# Reading the interface of a nanobody against an archaeal ribonuclease P protein

The starting design is a nanobody of 126 residues, modelled with all three of its binding loops (CDR1, CDR2 and CDR3) against archaeal ribonuclease P protein component 1.

Target sequence: MNGTKVNINPENLPRHELIGLEAEVIKSADESQIGICGKVTDETKSMLEIDGKKVEKENCKFLFELPDGTKVELDGKLIDERPADRIDQKLPGKWDYIES

Starting nanobody: QVQLQESGGGLVQAGGSLRLSCAASGNTFRVSVMGWYRQAPGKERELVASILKLGLAKYADSVKGRFTISRDNAKNTVYLQMNSLKPEDTAVYYCAAASLTGDDYLSDFEFPADYWGQGTQVTVSS

A model of the two together, with the target as the first chain:
């Protein structure tokens, strides 16, 4: 972590590494995916793997648990990028988040 | 296809505590939200608390700071720890559960319950 990077928080979540976080699919165009809950184990441009199941980012809304226990809702469209292109890049505009 | 069984109700003095449990059985994979409603005599049923699988919880203003909802996904069980009980908390408490199919669940306080328990009486005496 370089000197300009802070610990994961709700504001930087869309630009942070997601592998290792606990996640839940709370909304999906494919209703069979709602309720998938567990550790993120893989990510591609368009997909996350949660609890061994692959889901399309753009079709889902996720709940992520941060290491401090904070829960953040995240529309999958905001992370529909390759990990290398998404991490540590500025988002256009301010992103609104809901935490617990 | 989902059955909910409450336990833990009873009579308690004001200022006391109770812990309610609700075990879900059947086809529970798609049960994304679980929670507790209550209905006092002459009043409408109201949401007390709800919780998602990952532990995001919501509470009625009247119980914030006194009640805590928690969920054990391995047991398909939700709990309501009720502390600092008041006579106004006297009601039948119902476990409720739903699959999230609505677009705005997280913006709405209540959830559209698909499944209901039979209820457990909580009576708080002064």
């Amino acid at each position: 972590m370089n000197g300009t990077k802070v610990n994961i928080n709700p504001e930087n979540l869309p630009r942070h590494e997601l592998i290792g976080l606990e996640a839940e699919v709370i909304k999906s165009a494919d209703e069979s995916q709602i309720g998938i809950c567990g550790k993120v184990t893989d990510e591609t441009k368009s997909m996350l793997e949660i609890d061994g199941k692959k889901v399309e980012k753009e079709n889902c809304k996720f709940l992520f648990e941060l290491p401090d226990g904070t829960k953040v809702e995240l529309d999958g469209k905001l992370i529909d990028e390759r990990p290398a292109d998404r991490i540590d890049q500025k988002l256009p505009g301010k992103w609104d988040y809901i935490e617990s | 296809q989902v059955q909910l069984q409450e336990s833990g109700g009873g009579l308690v003095q004001a200022g006391g505590s109770l812990r309610l449990s609700c075990a879900a059985s059947g086809n529970t994979f798609r049960v994304s939200v679980m929670g507790w409603y209550r209905q006092a005599p002459g009043k409408e049923r109201e949401l007390v608390a709800s919780i998602l699988k990952l532990g995001l919880a919501k509470y009625a203003d009247s119980v914030k700071g006194r009640f805590t909802i928690s969920r054990d996904n391995a047991k398909n069980t939700v709990y309501l720890q009720m502390n600092s009980l008041k006579p106004e908390d006297t009601a039948v408490y119902y476990c409720a559960a739903a699959s999230l199919t609505g677009d705005d669940y997280l913006s709405d306080f209540e959830f559209p319950a698909d499944y209901w328990g039979q209820g457990t009486q909580v009576t708080v005496s002064s």

Numbering runs sequentially along each chain and follows no antibody scheme. All structures and binding effects here are computed, not measured.

CDR2 lies against the target's strands. Its Lys53 and Leu54 both make backbone hydrogen bonds to target Glu24, while its Leu56 rests on target Leu63 and Ser100. In CDR1, Phe29 meets target Ile36. In CDR3, Thr101 touches target Glu31, Asp103 touches target Lys27, and Leu106 lies on target Ile26 and Glu73.

Every edit is made in the nanobody, and each design is built on and compared with the running best, initially the starting design.

## 1. Gly102 to Phe

What does Gly102 to Phe do to predicted binding?

It weakens it greatly. The CDR3 glycine only grazes target Lys27, and with phenylalanine the nanobody cannot be placed reliably. The loop may need glycine's flexibility or lack room for a ring. The starting design stays.

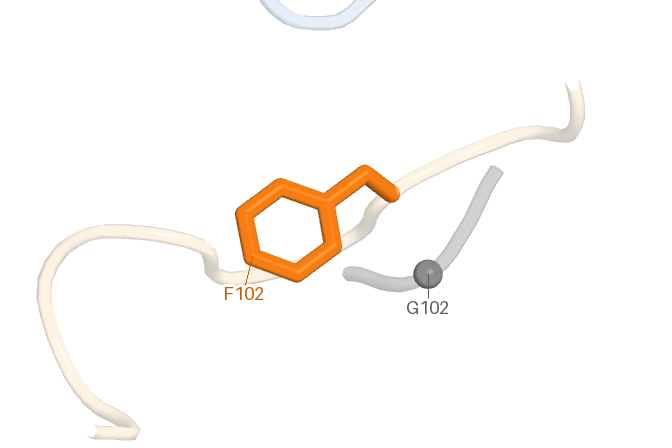
Gly102 to Phe on the earlier pose, with the old side chain gray and the new one orange; target residues, blue in these close-ups, are too distant to appear. Dashes in these pictures mark polar contacts in a single prediction; only those that persist from model to model count as bonds in the text.

## 2. Asp103 to Asn

How does predicted affinity change with Asp103 to Asn?

It holds about steady. Aspartate in CDR3 lies against target Lys27, whereas the similarly shaped but neutral asparagine keeps no consistent contact. The negative charge here apparently contributes little overall. The edit is not kept.

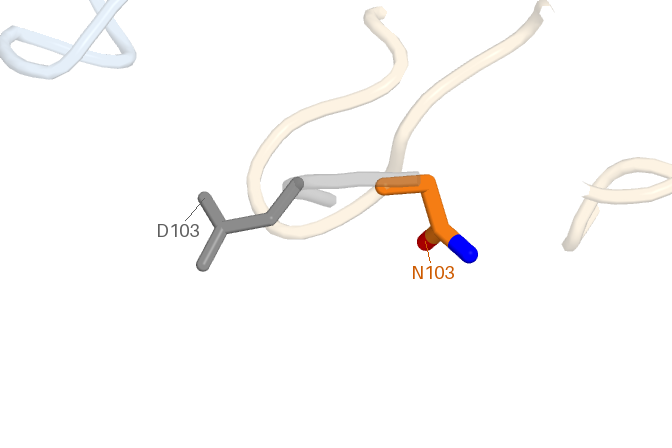
Asp103 to Asn, with the old binder laid onto the new pose and no target residue near enough to draw.

## 3. Asp103 to Leu

Say Asp103 to Leu goes into the binder. Is the prediction a gain, a loss or no real change?

A gain. Leucine itself only brushes target Lys27, but the neighbouring binder residue Asp104 now forms a salt bridge with that lysine. Binder Phe29 also reaches target Gly35, and binder Leu56 reaches target Lys71. Since neutral asparagine brings no gain, a hydrophobic side chain may help indirectly, by changing how the loop settles. This design becomes the running best.

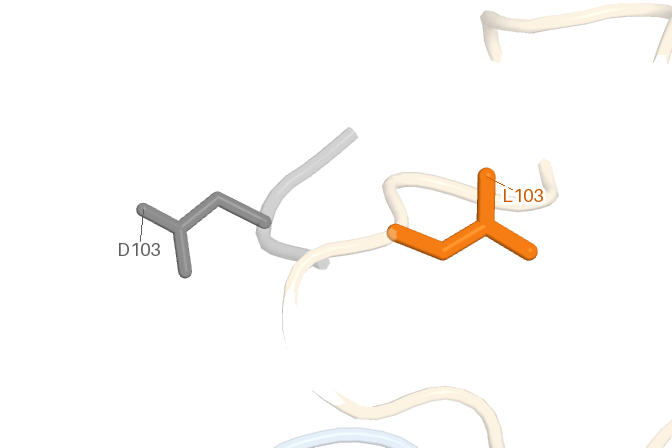
Asp103 to Leu, with the old binder overlaid on the new pose and no target residue within drawing range.

## 4. Lys53 to Tyr

What is the verdict on Lys53 to Tyr: tighter, looser or the same predicted binding?

Much looser. The CDR2 lysine lies along target Glu24, Gly35 and Cys37, with a hydrogen bond to the Gly35 backbone besides its own backbone bond to Glu24. With tyrosine, no dependable pose emerges. A rigid ring probably cannot copy a flexible chain with a charged, hydrogen-bonding tip. Lys53 stays.

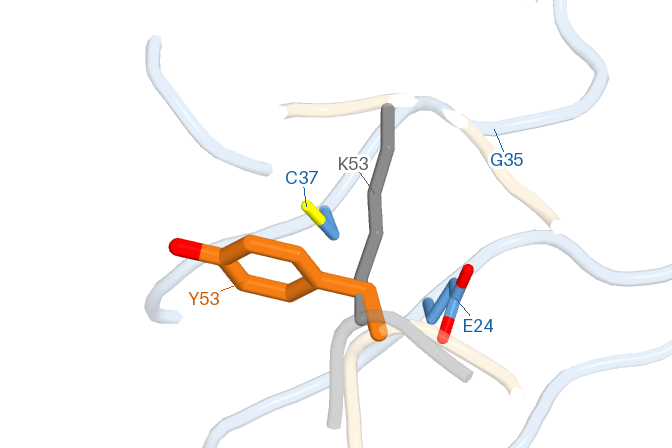
Lys53 to Tyr beside target Glu24, Gly35 and Cys37.

## 5. Ser32 to Thr and Gly55 to Pro

With Ser32 to Thr and Gly55 to Pro together, is predicted binding increased, decreased or unchanged?

Sharply decreased. Ser32 in CDR1 skims target Glu24, Ile34 and Gly35, while threonine presses on Ile34. Position 55 in CDR2 hardly touches target Lys71 either way.

Binder Asp104 gains a salt bridge to target Lys61, and binder Tyr105 and Leu106 gain backbone hydrogen bonds to target Glu73. However, binder Leu54 loses its packing on target Glu24, and binder Thr101 leaves target Glu31. The nanobody seems to shift, though this design cannot say which edit is responsible. Neither is kept.

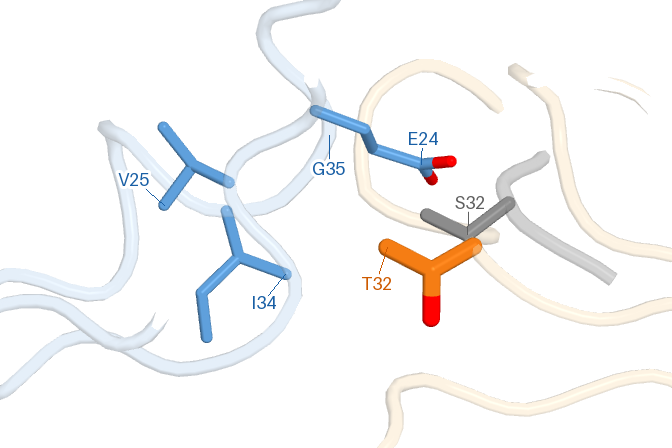
Ser32 to Thr near target Glu24, Val25, Ile34 and Gly35.

## 6. Phe29 to Arg

What effect does Phe29 to Arg have on predicted binding?

It weakens it. The CDR1 ring covers target Gly35 and Ile36, while arginine finds no lasting contact. This largely nonpolar spot probably offers a charged group little in exchange for leaving water. Phe29 stays.

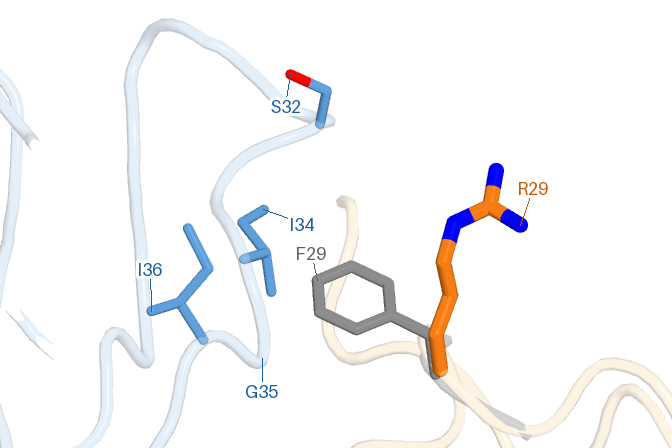
Phe29 to Arg near target Ser32, Ile34, Gly35 and Ile36.

## 7. Leu56 to Phe

What change in predicted affinity follows from Leu56 to Phe?

Essentially none. Both side chains at this CDR2 position rest on target Leu63, Lys71 and Ser100. Elsewhere, binder Leu106 trades target Ile98 for Ile26, and binder Phe29 slips off target Gly35. The site seems to accept a larger hydrophobic group without rewarding it, so the running best keeps leucine.

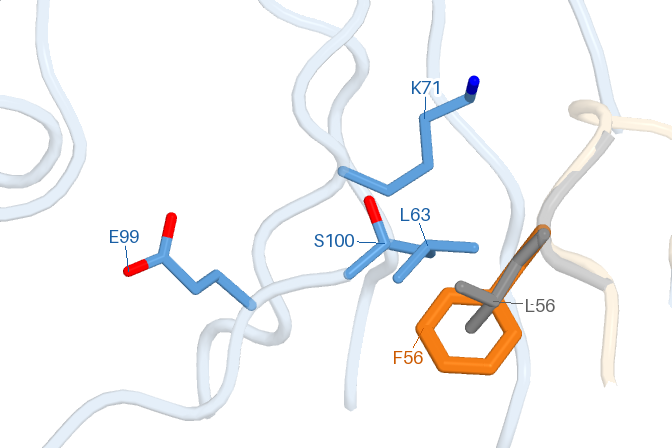
Leu56 to Phe among target Leu63, Lys71, Glu99 and Ser100.

## 8. Ser32 to Thr

Suppose the binder carries Ser32 to Thr alone. Gain, loss or no real change in predicted binding?

A large loss. Threonine again replaces serine's light contacts with packing on target Ile34. Meanwhile, binder Phe29 leaves target Gly35, binder Leu100 leaves target Ile26, and the salt bridge from binder Asp104 to target Lys27 breaks. One extra methyl group may be enough to wedge the surfaces apart. This edit could account for the loss in design 5, leaving the proline's effect unknown. Ser32 stays.

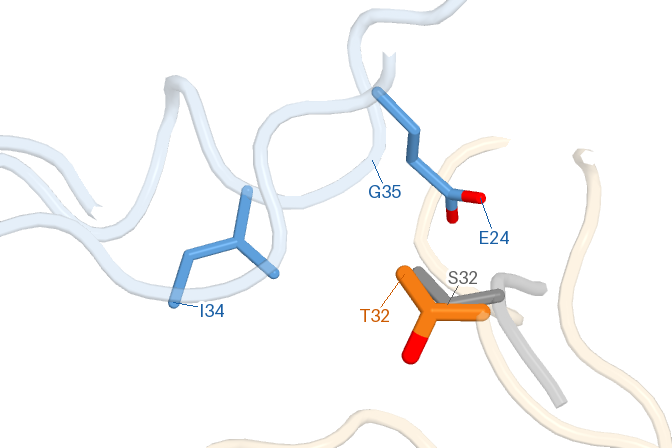
Ser32 to Thr beside target Glu24, Ile34 and Gly35.

## 9. Thr101 to Trp and Leu106 to Ser

Is binding predicted to be tighter, looser or the same with Thr101 to Trp and Leu106 to Ser?

Tighter. In CDR3, Thr101 touches target Glu31, whereas tryptophan spans both Glu31 and Ile34. Leu106 lies on target Glu73 and Ile98, and serine exchanges that packing for a hydrogen bond to Glu73. Binder Arg30 gains a salt bridge with target Glu31, while binder Asp104 loses its bridge to target Lys27.

A broad ring plausibly covers more surface, and a hydroxyl suits a carboxylate, but the credit cannot be divided. Both edits join Leu103 in the new running best.

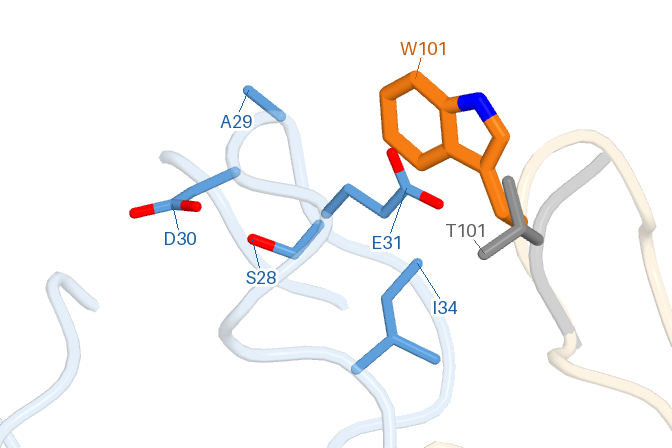
Thr101 to Trp near target Ser28, Ala29, Asp30, Glu31 and Ile34.

## 10. Leu52 to Val and Leu103 to Asn

Do Leu52 to Val and Leu103 to Asn leave predicted binding increased, decreased or unchanged?

Greatly decreased. Leu52 in CDR2 lightly touches target Glu24, Ile26 and Leu63, and Leu103 grazes target Lys27. After the edits, the model finds no convincing placement. Valine might support CDR2 less well, and asparagine may undo leucine's earlier benefit, but such faint contacts do not explain a loss this large. Both leucines stay.

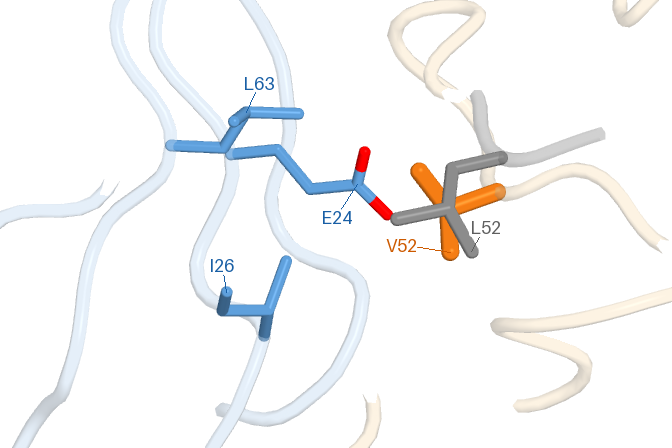
Leu52 to Val near target Glu24, Ile26 and Leu63.

## 11. Phe29 to Leu and Leu54 to Arg

What do Phe29 to Leu and Leu54 to Arg do to predicted binding?

They weaken it severely. Phe29 rests on target Ile36, and Leu54 nestles among target Glu22, Ala23, Glu24, Cys37, Leu63, Phe64 and Glu65. The edited nanobody has no reliable pose. Putting a charge into so enclosed a site is a plausible cause, although the lost ring could also matter. Neither edit is carried forward.

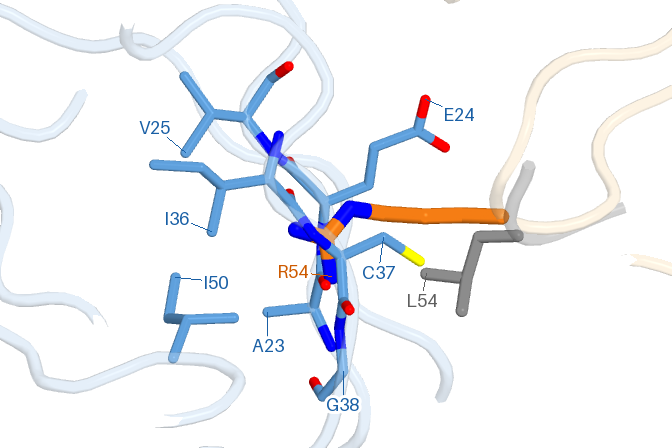
Leu54 to Arg, laid onto the earlier pose, with target Ala23, Glu24, Val25, Ile36, Cys37, Gly38 and Ile50.

## 12. Ser32 to Gly and Leu54 to Ser

How does predicted affinity respond to Ser32 to Gly and Leu54 to Ser?

It falls steeply. Ser32 sits close to target Glu24, Ile34 and Gly35, Leu54 fills the site around target Cys37 and Leu63, and without them the pose is uncertain. Serine would probably leave leucine's site underfilled, while glycine could loosen CDR1. The two effects cannot be separated, and the running best stands.

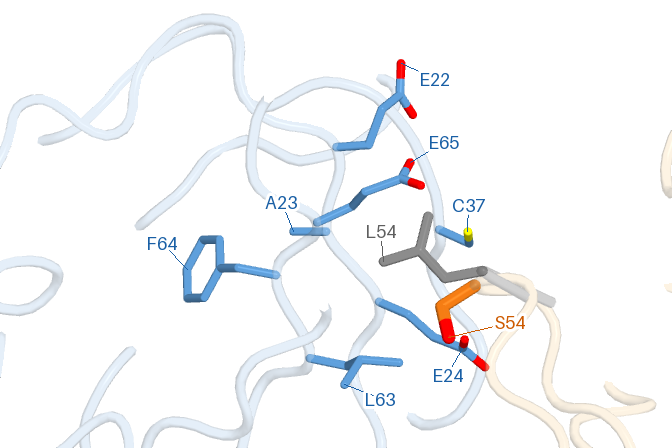
Leu54 to Ser on the earlier pose, surrounded by target Glu22, Ala23, Glu24, Cys37, Leu63, Phe64 and Glu65.

## 13. Leu54 to Lys

Say the only edit is Leu54 to Lys. Is a gain, a loss or no real change predicted?

A large loss. Leucine's broad packing and backbone bond to target Glu24 give way to a complex that cannot be modelled with confidence. The nearby target Glu22, Glu24 and Glu65 might seem to invite a positive charge, but target Ala23, Cys37, Leu63 and Phe64 also border the site. A need for nonpolar filling would fit this result and those of the arginine and serine designs. Leu54 stays.

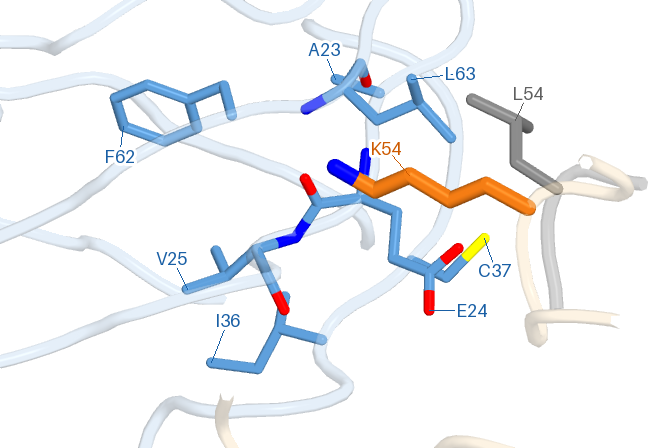
Leu54 to Lys, placed on the earlier pose, with target Ala23, Glu24, Val25, Ile36, Cys37, Phe62 and Leu63.

## 14. Leu56 to Asp

What is the predicted verdict on Leu56 to Asp: tighter, looser or the same binding?

Far looser. Leucine lies on target Leu63, Lys71 and Ser100, while aspartate yields no trustworthy pose despite the nearby lysine. Since phenylalanine is tolerated, the site probably wants hydrophobic cover for target Leu63 and the carbon chain of Lys71. The edit is dropped.

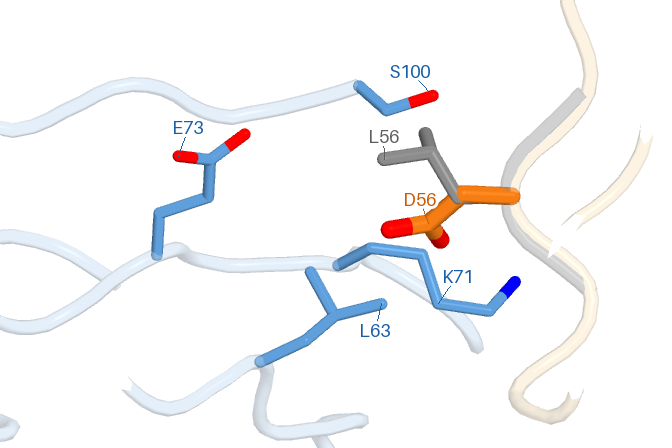
Leu56 to Asp on the earlier pose, near target Leu63, Lys71, Glu73 and Ser100.

## 15. Leu103 to Ile

Is predicted binding increased, decreased or unchanged by Leu103 to Ile?

About unchanged. Leucine brushes target Lys27, and isoleucine just reaches target Ile26 as well. With so little direct contact, hydrophobic character may matter more here than exact shape. The running best retains leucine.

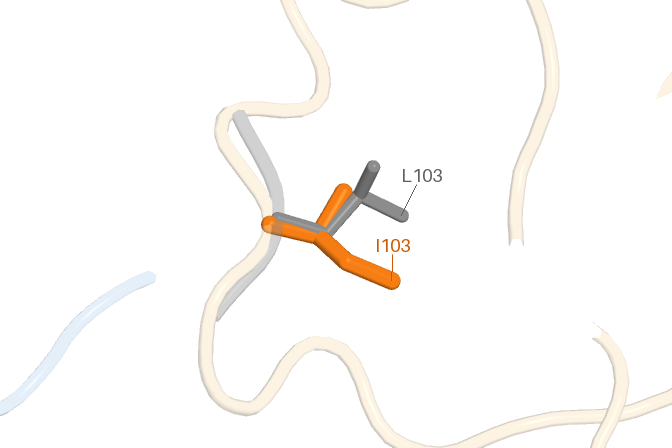
Leu103 to Ile, with no target residue close enough to show.

## 16. Leu100 to Asp

What does Leu100 to Asp do to binding in the model?

It weakens it greatly. The CDR3 leucine packs against target Ile26, whereas aspartate only skims target Glu31 and Ile34. Binder Phe29 loses target Ile36, and binder Arg30 loses its salt bridge to target Glu31. New contacts from binder Leu52 to target Ile26 and binder Asp104 to target Lys61 do not compensate. The likely cost is trading a hydrophobic contact for a negative charge near a glutamate. Leu100 stays.

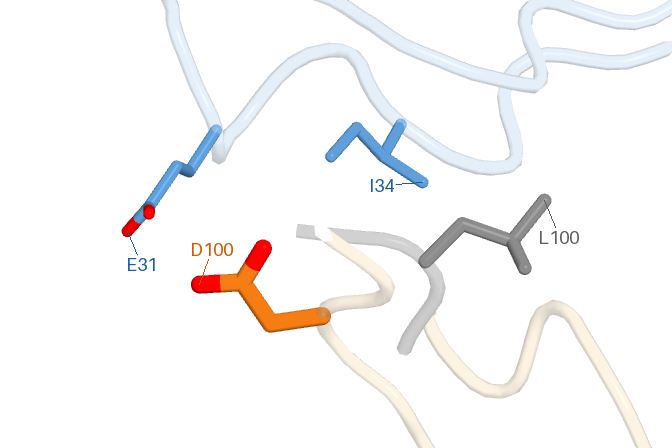
Leu100 to Asp, with the old binder laid onto the new pose, near target Glu31 and Ile34.

## The best design and what the target wants

The overall best is design 9, which carries Thr101 to Trp, Asp103 to Leu and Leu106 to Ser. It is predicted to bind far better than the start, with a confidently modelled interface, although binder Asp104 sits near the like charge of target Glu73.

Final nanobody: QVQLQESGGGLVQAGGSLRLSCAASGNTFRVSVMGWYRQAPGKERELVASILKLGLAKYADSVKGRFTISRDNAKNTVYLQMNSLKPEDTAVYYCAAASLWGLDYSSDFEFPADYWGQGTQVTVSS

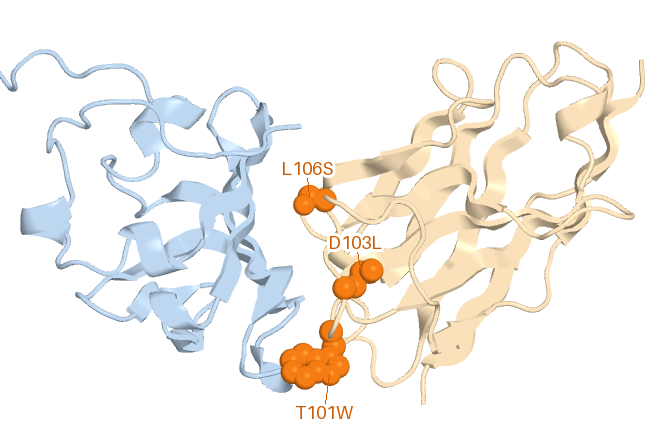
The whole final complex, with the target pale blue, the binder pale orange and the side chains that differ from the start as orange spheres.

The predictions favor a CDR2 anchor on the target's strands: Lys53 bonding to target Glu24 and Gly35, Leu54 filling the site by target Cys37 and Leu63, and leucine or phenylalanine at binder position 56. Around it they favor nonpolar contacts, with binder Phe29 on target Ile36 and binder Leu100 on target Ile26.

In CDR3 they favor leucine or isoleucine at 103 and, as a pair, Trp101 over target Glu31 and Ile34 with Ser106 bonding to target Glu73. In that design, binder Arg30 also pairs with target Glu31.

They argue against added bulk at binder Ser32 and Gly102, and against tyrosine in place of Lys53. They also disfavor the charges tried at binder positions 29, 54, 56 and 100, even where an opposite charge on the target lies close by.